The target is a DUF3887 domain-containing protein from Synechococcus elongatus: MQTNTGQFRLRLLFNQQEQVVGYDLPDFVEPPEAVARNFVQALPKNQSLKARALLSPLLKTELFPQQVEQRWTTLQQRTGPFQQIVNVRNAGTEAGITLLLVEVRFRNADDSLFISLDGDNRITNVDFPENPRPN

The starting binder is a nanobody, numbered sequentially along its chain: QVQLVESGGGLVQAGGSLRLSCGASGTISRTFFTGWYRQASGKQRELVASIPGEIGTYYADSVKGRFTISRDNAKNTVYLQMNSLKPEDTAVYYCKATLFEDGKIHDYWGQGTQVTVSS

All structures and changes in binding described here are computed, not measured.

The first design combines Arg30Lys in the binder's CDR1 loop with Phe100Ile and His106Tyr in CDR3. Arg30 forms salt bridges with target Asp111 and Asp127, hydrogen-bonds to the backbone of Ser112 and Asp127, and rests against Phe114 and Pro129. Phe100 touches target Leu101 and Phe114, while His106 has no regular partner. Should these substitutions be made, recognition is predicted to deteriorate, so the starting binder remains the incumbent. No reliable pose emerges, and the loss cannot be assigned to any one change.

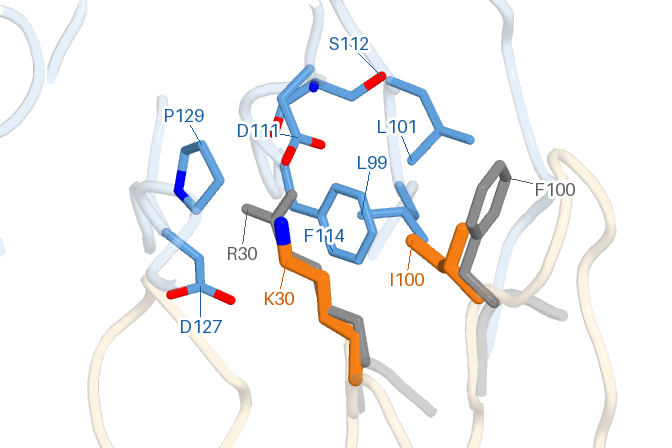
Arg30Lys and Phe100Ile are laid onto the earlier pose near target Leu101, Asp111, Phe114 and Asp127, with old side chains gray, new ones orange and target residues blue. These views use one predicted model apiece and draw its polar contacts as dashes; only those that persist from model to model count as bonds in the text.

The next design carries Phe32Trp in CDR1, Ile55Tyr in CDR2 and Gly103Tyr in CDR3. Phe32 lies against target Leu99 and Phe114, Ile55 meets target Leu59 and Leu63, and the Gly103 backbone hydrogen-bonds to target Arg89. Once these are in the sequence, predicted affinity is higher, and this design becomes the incumbent.

Trp32 additionally reaches target Glu94 and Ile97 and hydrogen-bonds to Ser116. Tyr55 lies against target Leu59, Glu62 and Asn125, bonding to Arg71 and, through backbone, to Asn125. Tyr103 keeps the backbone bond and adds packing and a hydrogen bond with target Arg133. Aromatic rings bearing polar groups plausibly suit these mixed surfaces, though their separate contributions are unknown.

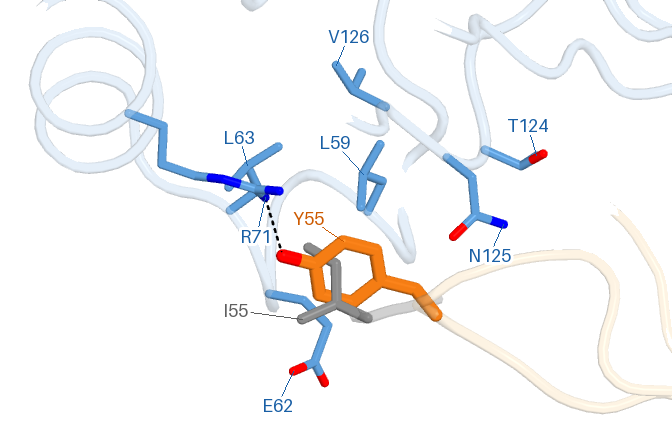
Ile55Tyr is shown with target Leu59, Glu62, Leu63, Arg71 and Asn125.

Phe33Trp in CDR1 is then joined with Gly53Ala and Glu54Asp in CDR2. Phe33 contacts target Glu94 and Ala95, Gly53 grazes target Asn125, and Glu54 has a salt bridge to target Arg71 and a backbone bond to Asn125. Swapped into the incumbent, the set greatly impairs predicted binding. The binder cannot be placed with confidence, so crowding by the larger residues and the shorter reach of aspartate are only possibilities.

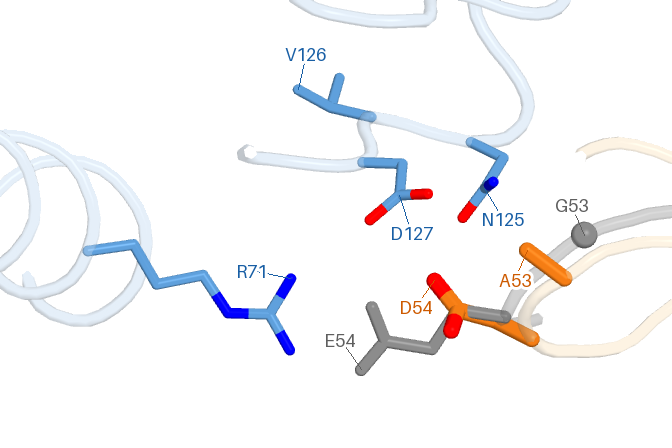
Glu54Asp and Gly53Ala are shown near target Arg71 and Asn125.

Arg30Lys alone alters the binder residue that spans target Asp111 and Asp127. In this model, it appears to leave the nanobody much worse at binding. No dependable complex is obtained. Lysine preserves the positive charge, which suggests that the site needs arginine's flat guanidinium group and its ability to donate hydrogen bonds in several directions.

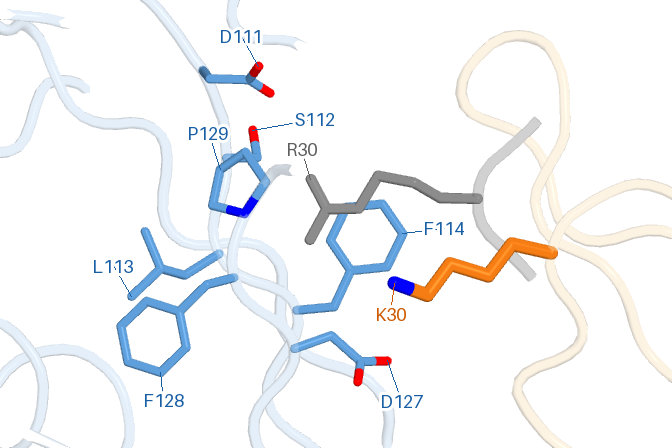
Arg30Lys is shown with target Asp111, Ser112, Phe114 and Asp127.

Tyr58Ile replaces a CDR2 residue that has no lasting contact with the target. Should it be made, recognition is expected to improve greatly, and the substitution is carried forward. Ile58 settles against target Ile97, and binder Phe100 gains contact with target Ser112. A compact, branched hydrocarbon probably fits beside the target's isoleucine in a way the long phenol does not.

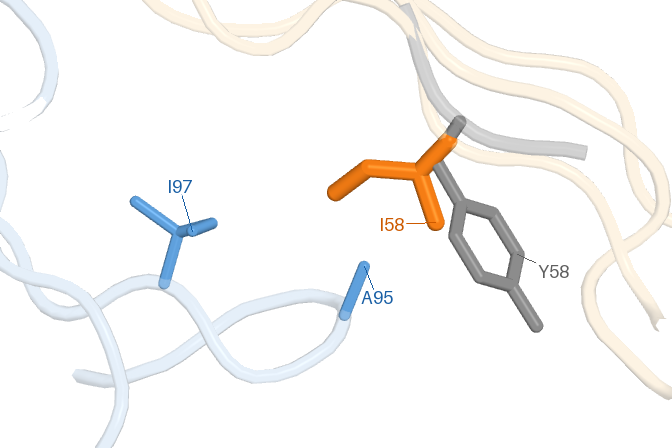
Tyr58Ile is shown beside target Ala95 and Ile97.

Ile105Pro changes a CDR3 residue that leans on target Leu99. Once it is in the sequence, computed affinity is much lower. Proline only brushes target Ala91, binder Tyr103 loses its backbone bond to target Arg89, and binder Lys96 stops packing against target Glu94. Binder Phe100 also trades target Ser112 for Ala91 and Leu99. Such scattered effects suggest that proline's constrained backbone reshapes the loop.

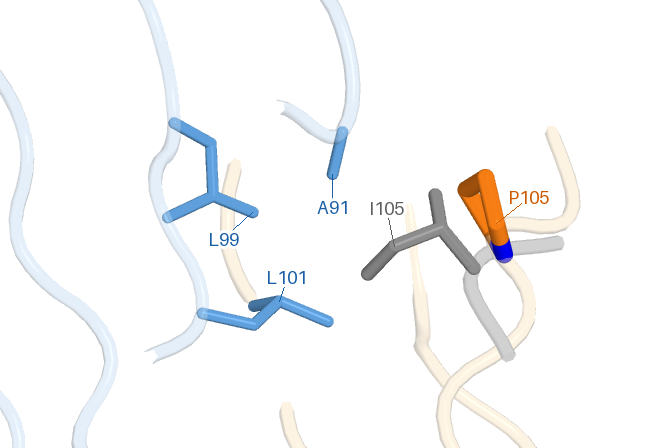
Ile105Pro is shown with target Ala91, Leu99 and Leu101.

Arg30Lys returns on the incumbent bearing Ile58, where arginine still engages both target aspartates and the nearby backbone. Swapped in, it sharply impairs modelled binding. This time there is a pose to inspect: lysine holds on to target Asp127 but gives up Asp111, the backbone bonds and the packing against Phe114 and Pro129. Binder Trp32 also loses target Phe114. Charge alone seems unable to sustain the network.

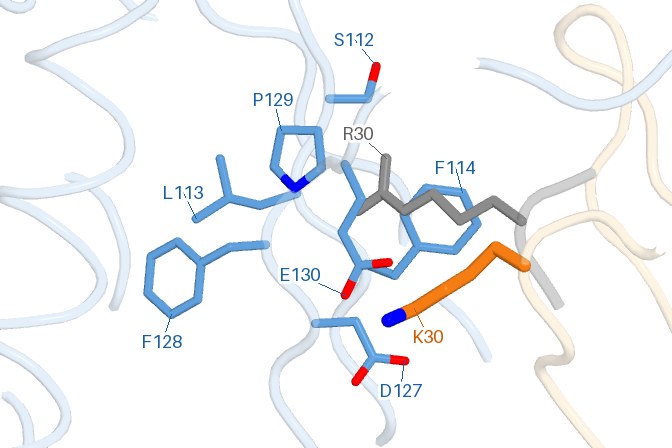
Arg30Lys is shown near target Ser112, Phe114, Asp127 and Pro129.

Another design groups Arg30Lys with Glu54Pro and, in CDR3, Glu101Arg. Arg30 pairs with the target aspartates and Glu54 with target Arg71, whereas Glu101 makes no consistent contact. In this model, the combination appears to leave the nanobody far worse at binding. It yields no trustworthy pose. Lys30 could account for the decline, so little is learned about its companions.

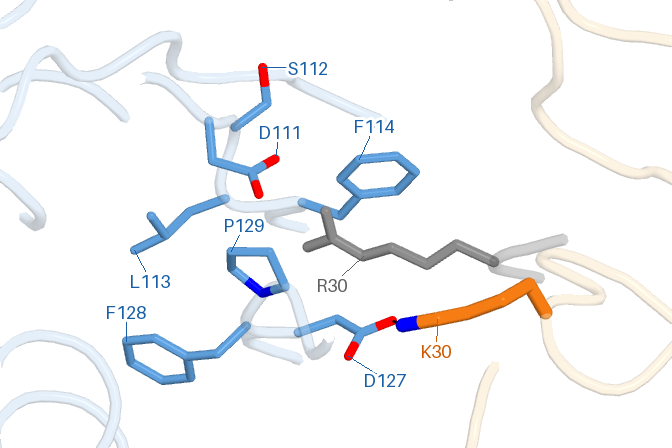
Arg30Lys is shown among target Asp111, Phe114, Asp127 and Pro129.

Phe33Trp is next combined with Gly53Ile and Tyr55Leu. Phe33 sits against target Glu94 and Ala95, Gly53 skims target Asn125, and Tyr55 engages target Leu59, Glu62, Arg71 and Asn125. Should these changes be made, predicted recognition deteriorates severely. Trp33 keeps the same partners and Ile53 makes only glancing contact, but Leu55 has no stable hold, and binder Glu54 loses its backbone bond to target Asn125. A loosened CDR2 is the likely cause.

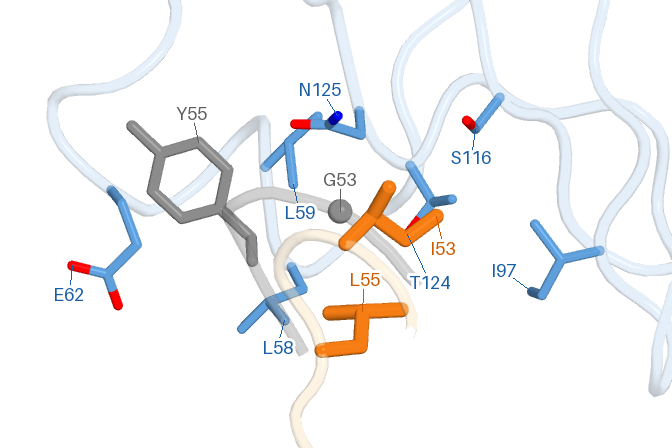
Tyr55Leu and Gly53Ile are shown with target Leu59, Glu62, Ser116 and Asn125.

Arg30Lys, Pro52Val and Tyr55Ile together alter the binder's partner for the target aspartates and two CDR2 residues. Pro52 touches target Ile97, Tyr55 reaches from target Leu59 to Arg71, and both make backbone bonds to target Asn125. Once the three are in the sequence, expected affinity is far lower. With no credible pose, the CDR2 changes cannot be separated from the cost already seen for Lys30.

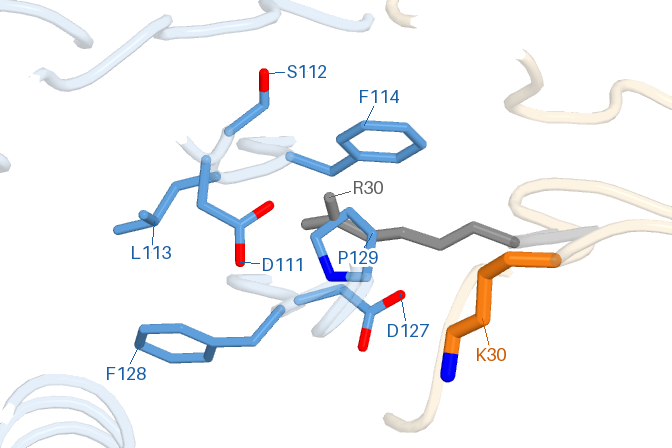
Arg30Lys is shown beside target Asp111, Ser112 and Asp127.

Thr98Ile, Leu99Val and Lys104Glu all fall in the binder's CDR3, at positions without persistent target contacts. Swapped into the incumbent, they boost predicted binding, and all three are kept. Ile98 packs against target Glu94, Glu104 lightly touches target Arg89, and Val99 remains unengaged. Binder Trp32 also gains target Thr98. Added packing may help, as may replacing a positive charge near an arginine, but neither effect is isolated.

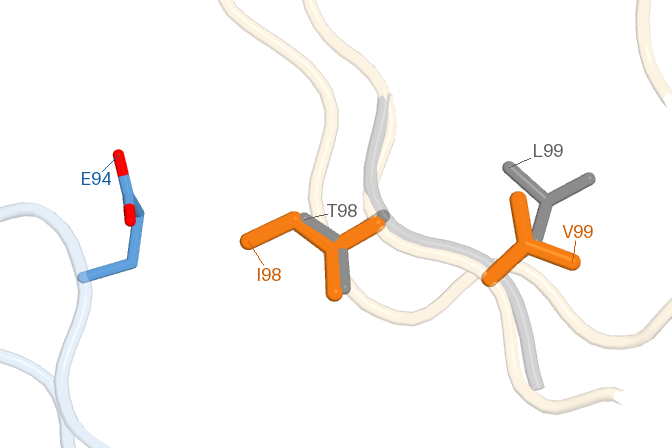
The binder's Thr98Ile and Leu99Val are shown with target Glu94.

Lys96Asp reverses the charge of a CDR3 residue that lies along target Glu94 and forms a salt bridge with it. In this model, it appears to leave the nanobody much poorer at binding. No convincing pose is found, but the chemistry suggests that an attraction has given way to repulsion between acids.

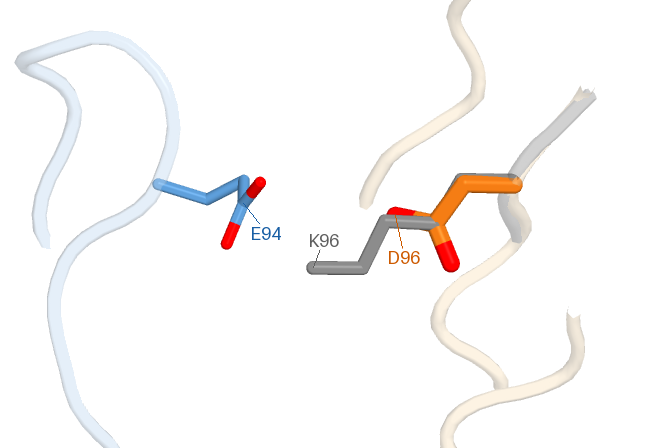
Lys96Asp is laid onto the earlier pose beside target Glu94.

Tyr55Leu, now alone, replaces the ring that contacts target Leu59, Glu62 and Asn125 and hydrogen-bonds to Arg71. Should it be made, recognition is predicted to deteriorate. Leucine merely grazes target Leu59, Thr124 and Asn125, and binder Pro52 loses its backbone bond to that asparagine. Hydrophobicity apparently cannot replace tyrosine's reach and hydroxyl group.

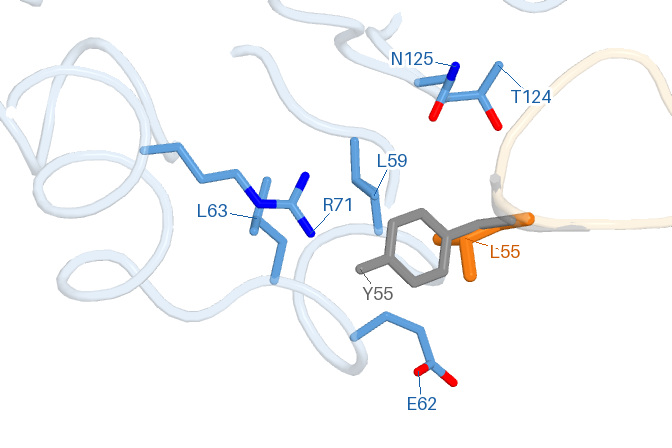
Tyr55Leu is shown with target Leu59, Glu62, Arg71 and Asn125.

Arg30Lys is applied to the incumbent with the revised CDR3, in which arginine retains its network around target Asp111 and Asp127. Once lysine is in the sequence, modelled affinity is again much lower. It keeps target Phe114 and the Asp127 salt bridge but misses Asp111, Pro129 and the backbone bonds, while binder Tyr55 loses its bond to target Arg71. Gains elsewhere do not seem to make the guanidinium dispensable.

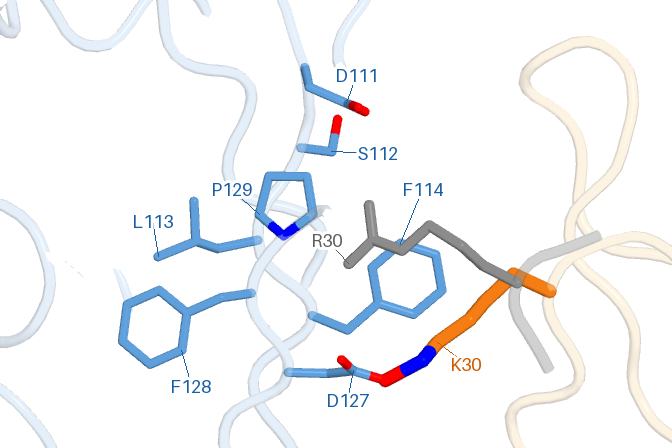
Arg30Lys is shown with target Asp111, Phe114 and Asp127.

Gly56Pro alters a CDR2 residue in faint contact with target Leu58. Swapped into the incumbent, it impairs computed binding. Proline gains packing against target Thr124, but binder Pro52 and Glu54 lose their backbone bonds to target Asn125, and Tyr55 its bond to target Arg71. Glycine probably permits a loop shape that aligns these groups.

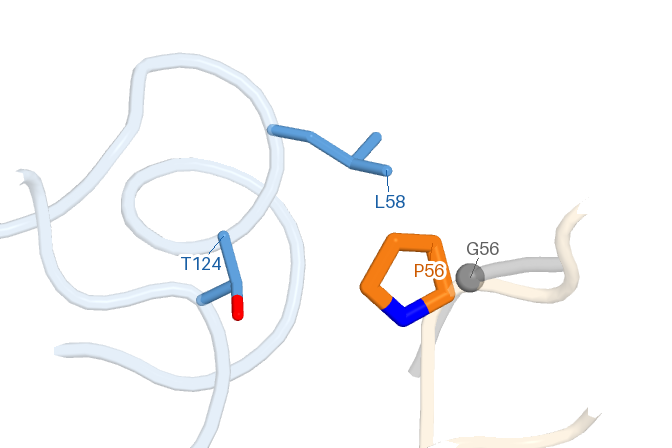
Gly56Pro is shown near target Leu58 and Thr124.

Gly53Arg, Glu54Asp and Ile98Tyr change binder residues that respectively brush target Asn125, pair with Arg71 and rest on Glu94. In this model, they appear to leave the nanobody far worse at binding. Yet Arg53 gains a salt bridge to target Glu130, Asp54 retains target Arg71, and Tyr98 reaches target Ala91 and Leu99. The backbone bonds from binder positions 52 and 54 to target Asn125 disappear, which may matter, but the contacts do not fully explain so large a loss.

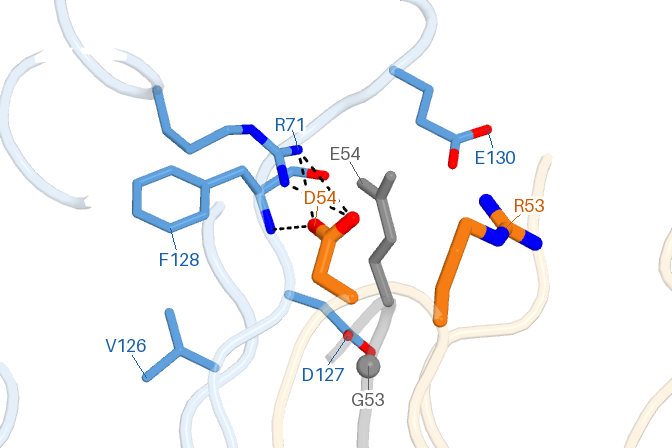
Glu54Asp and Gly53Arg are shown near target Arg71 and Glu130, with the old binder laid onto the new pose.

Arg30Gly, Pro52Ser and Gly56Asn replace, in turn, the binder's partners for the target aspartates, for Ile97 and Asn125, and marginally for Leu58. Should they be made, recognition is expected to deteriorate greatly. Gly30 has no steady partner, Ser52 scarcely reaches target Ile97, and binder Trp32 loses target Glu94, Thr98 and Ser116, although Asn56 meets target Thr124. Removing arginine probably contributes, but its share is unknown.

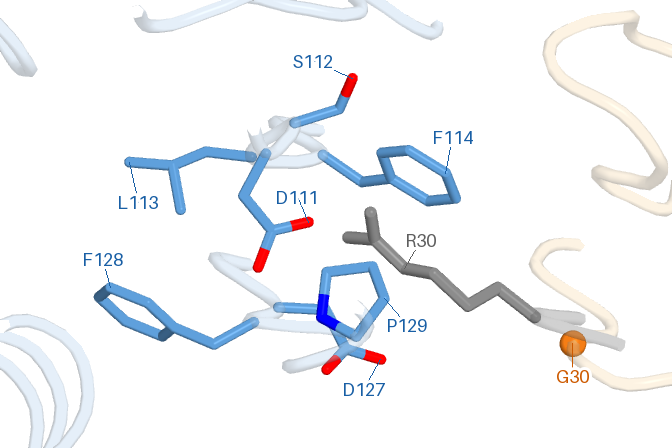
Arg30Gly is shown with target Asp111, Ser112, Phe114 and Asp127.

The best design overall carries Phe32Trp, Ile55Tyr, Tyr58Ile, Thr98Ile, Leu99Val, Gly103Tyr and Lys104Glu. Its interface is modelled with confidence, and it is predicted to bind far better than the starting nanobody. Its sequence is: QVQLVESGGGLVQAGGSLRLSCGASGTISRTWFTGWYRQASGKQRELVASIPGEYGTIYADSVKGRFTISRDNAKNTVYLQMNSLKPEDTAVYYCKAIVFEDYEIHDYWGQGTQVTVSS

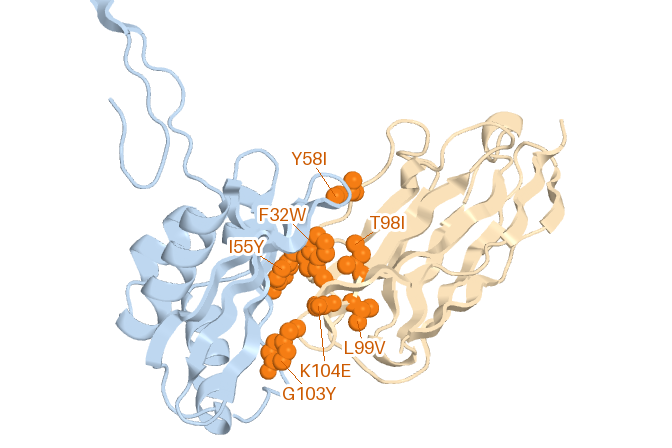
The whole final complex is shown with the target pale blue, the binder pale orange and the side chains that differ from the start as orange spheres.

Against this target, the predictions favor a binder with well-matched charges: Arg30 between target Asp111 and Asp127, and Lys96 beside target Glu94. Binder Glu54 pairs with target Arg71, though it is never varied alone. They also favor branched hydrophobic residues, with Ile58 against target Ile97 and Ile105 against target Leu99. The binder's Trp32, Tyr55 and Tyr103 are favored as a group, offering broad rings with polar groups, and Tyr55 has support of its own. Its Ile98, Val99 and Glu104 are supported only as a set.

The predictions disfavor lysine at binder position 30, aspartate at 96, leucine at 55, and proline at 56 or 105. They also suggest preserving the backbone hydrogen bonds to target Asn125 and Arg89, since designs that give these up fare worse even when new side-chain contacts appear.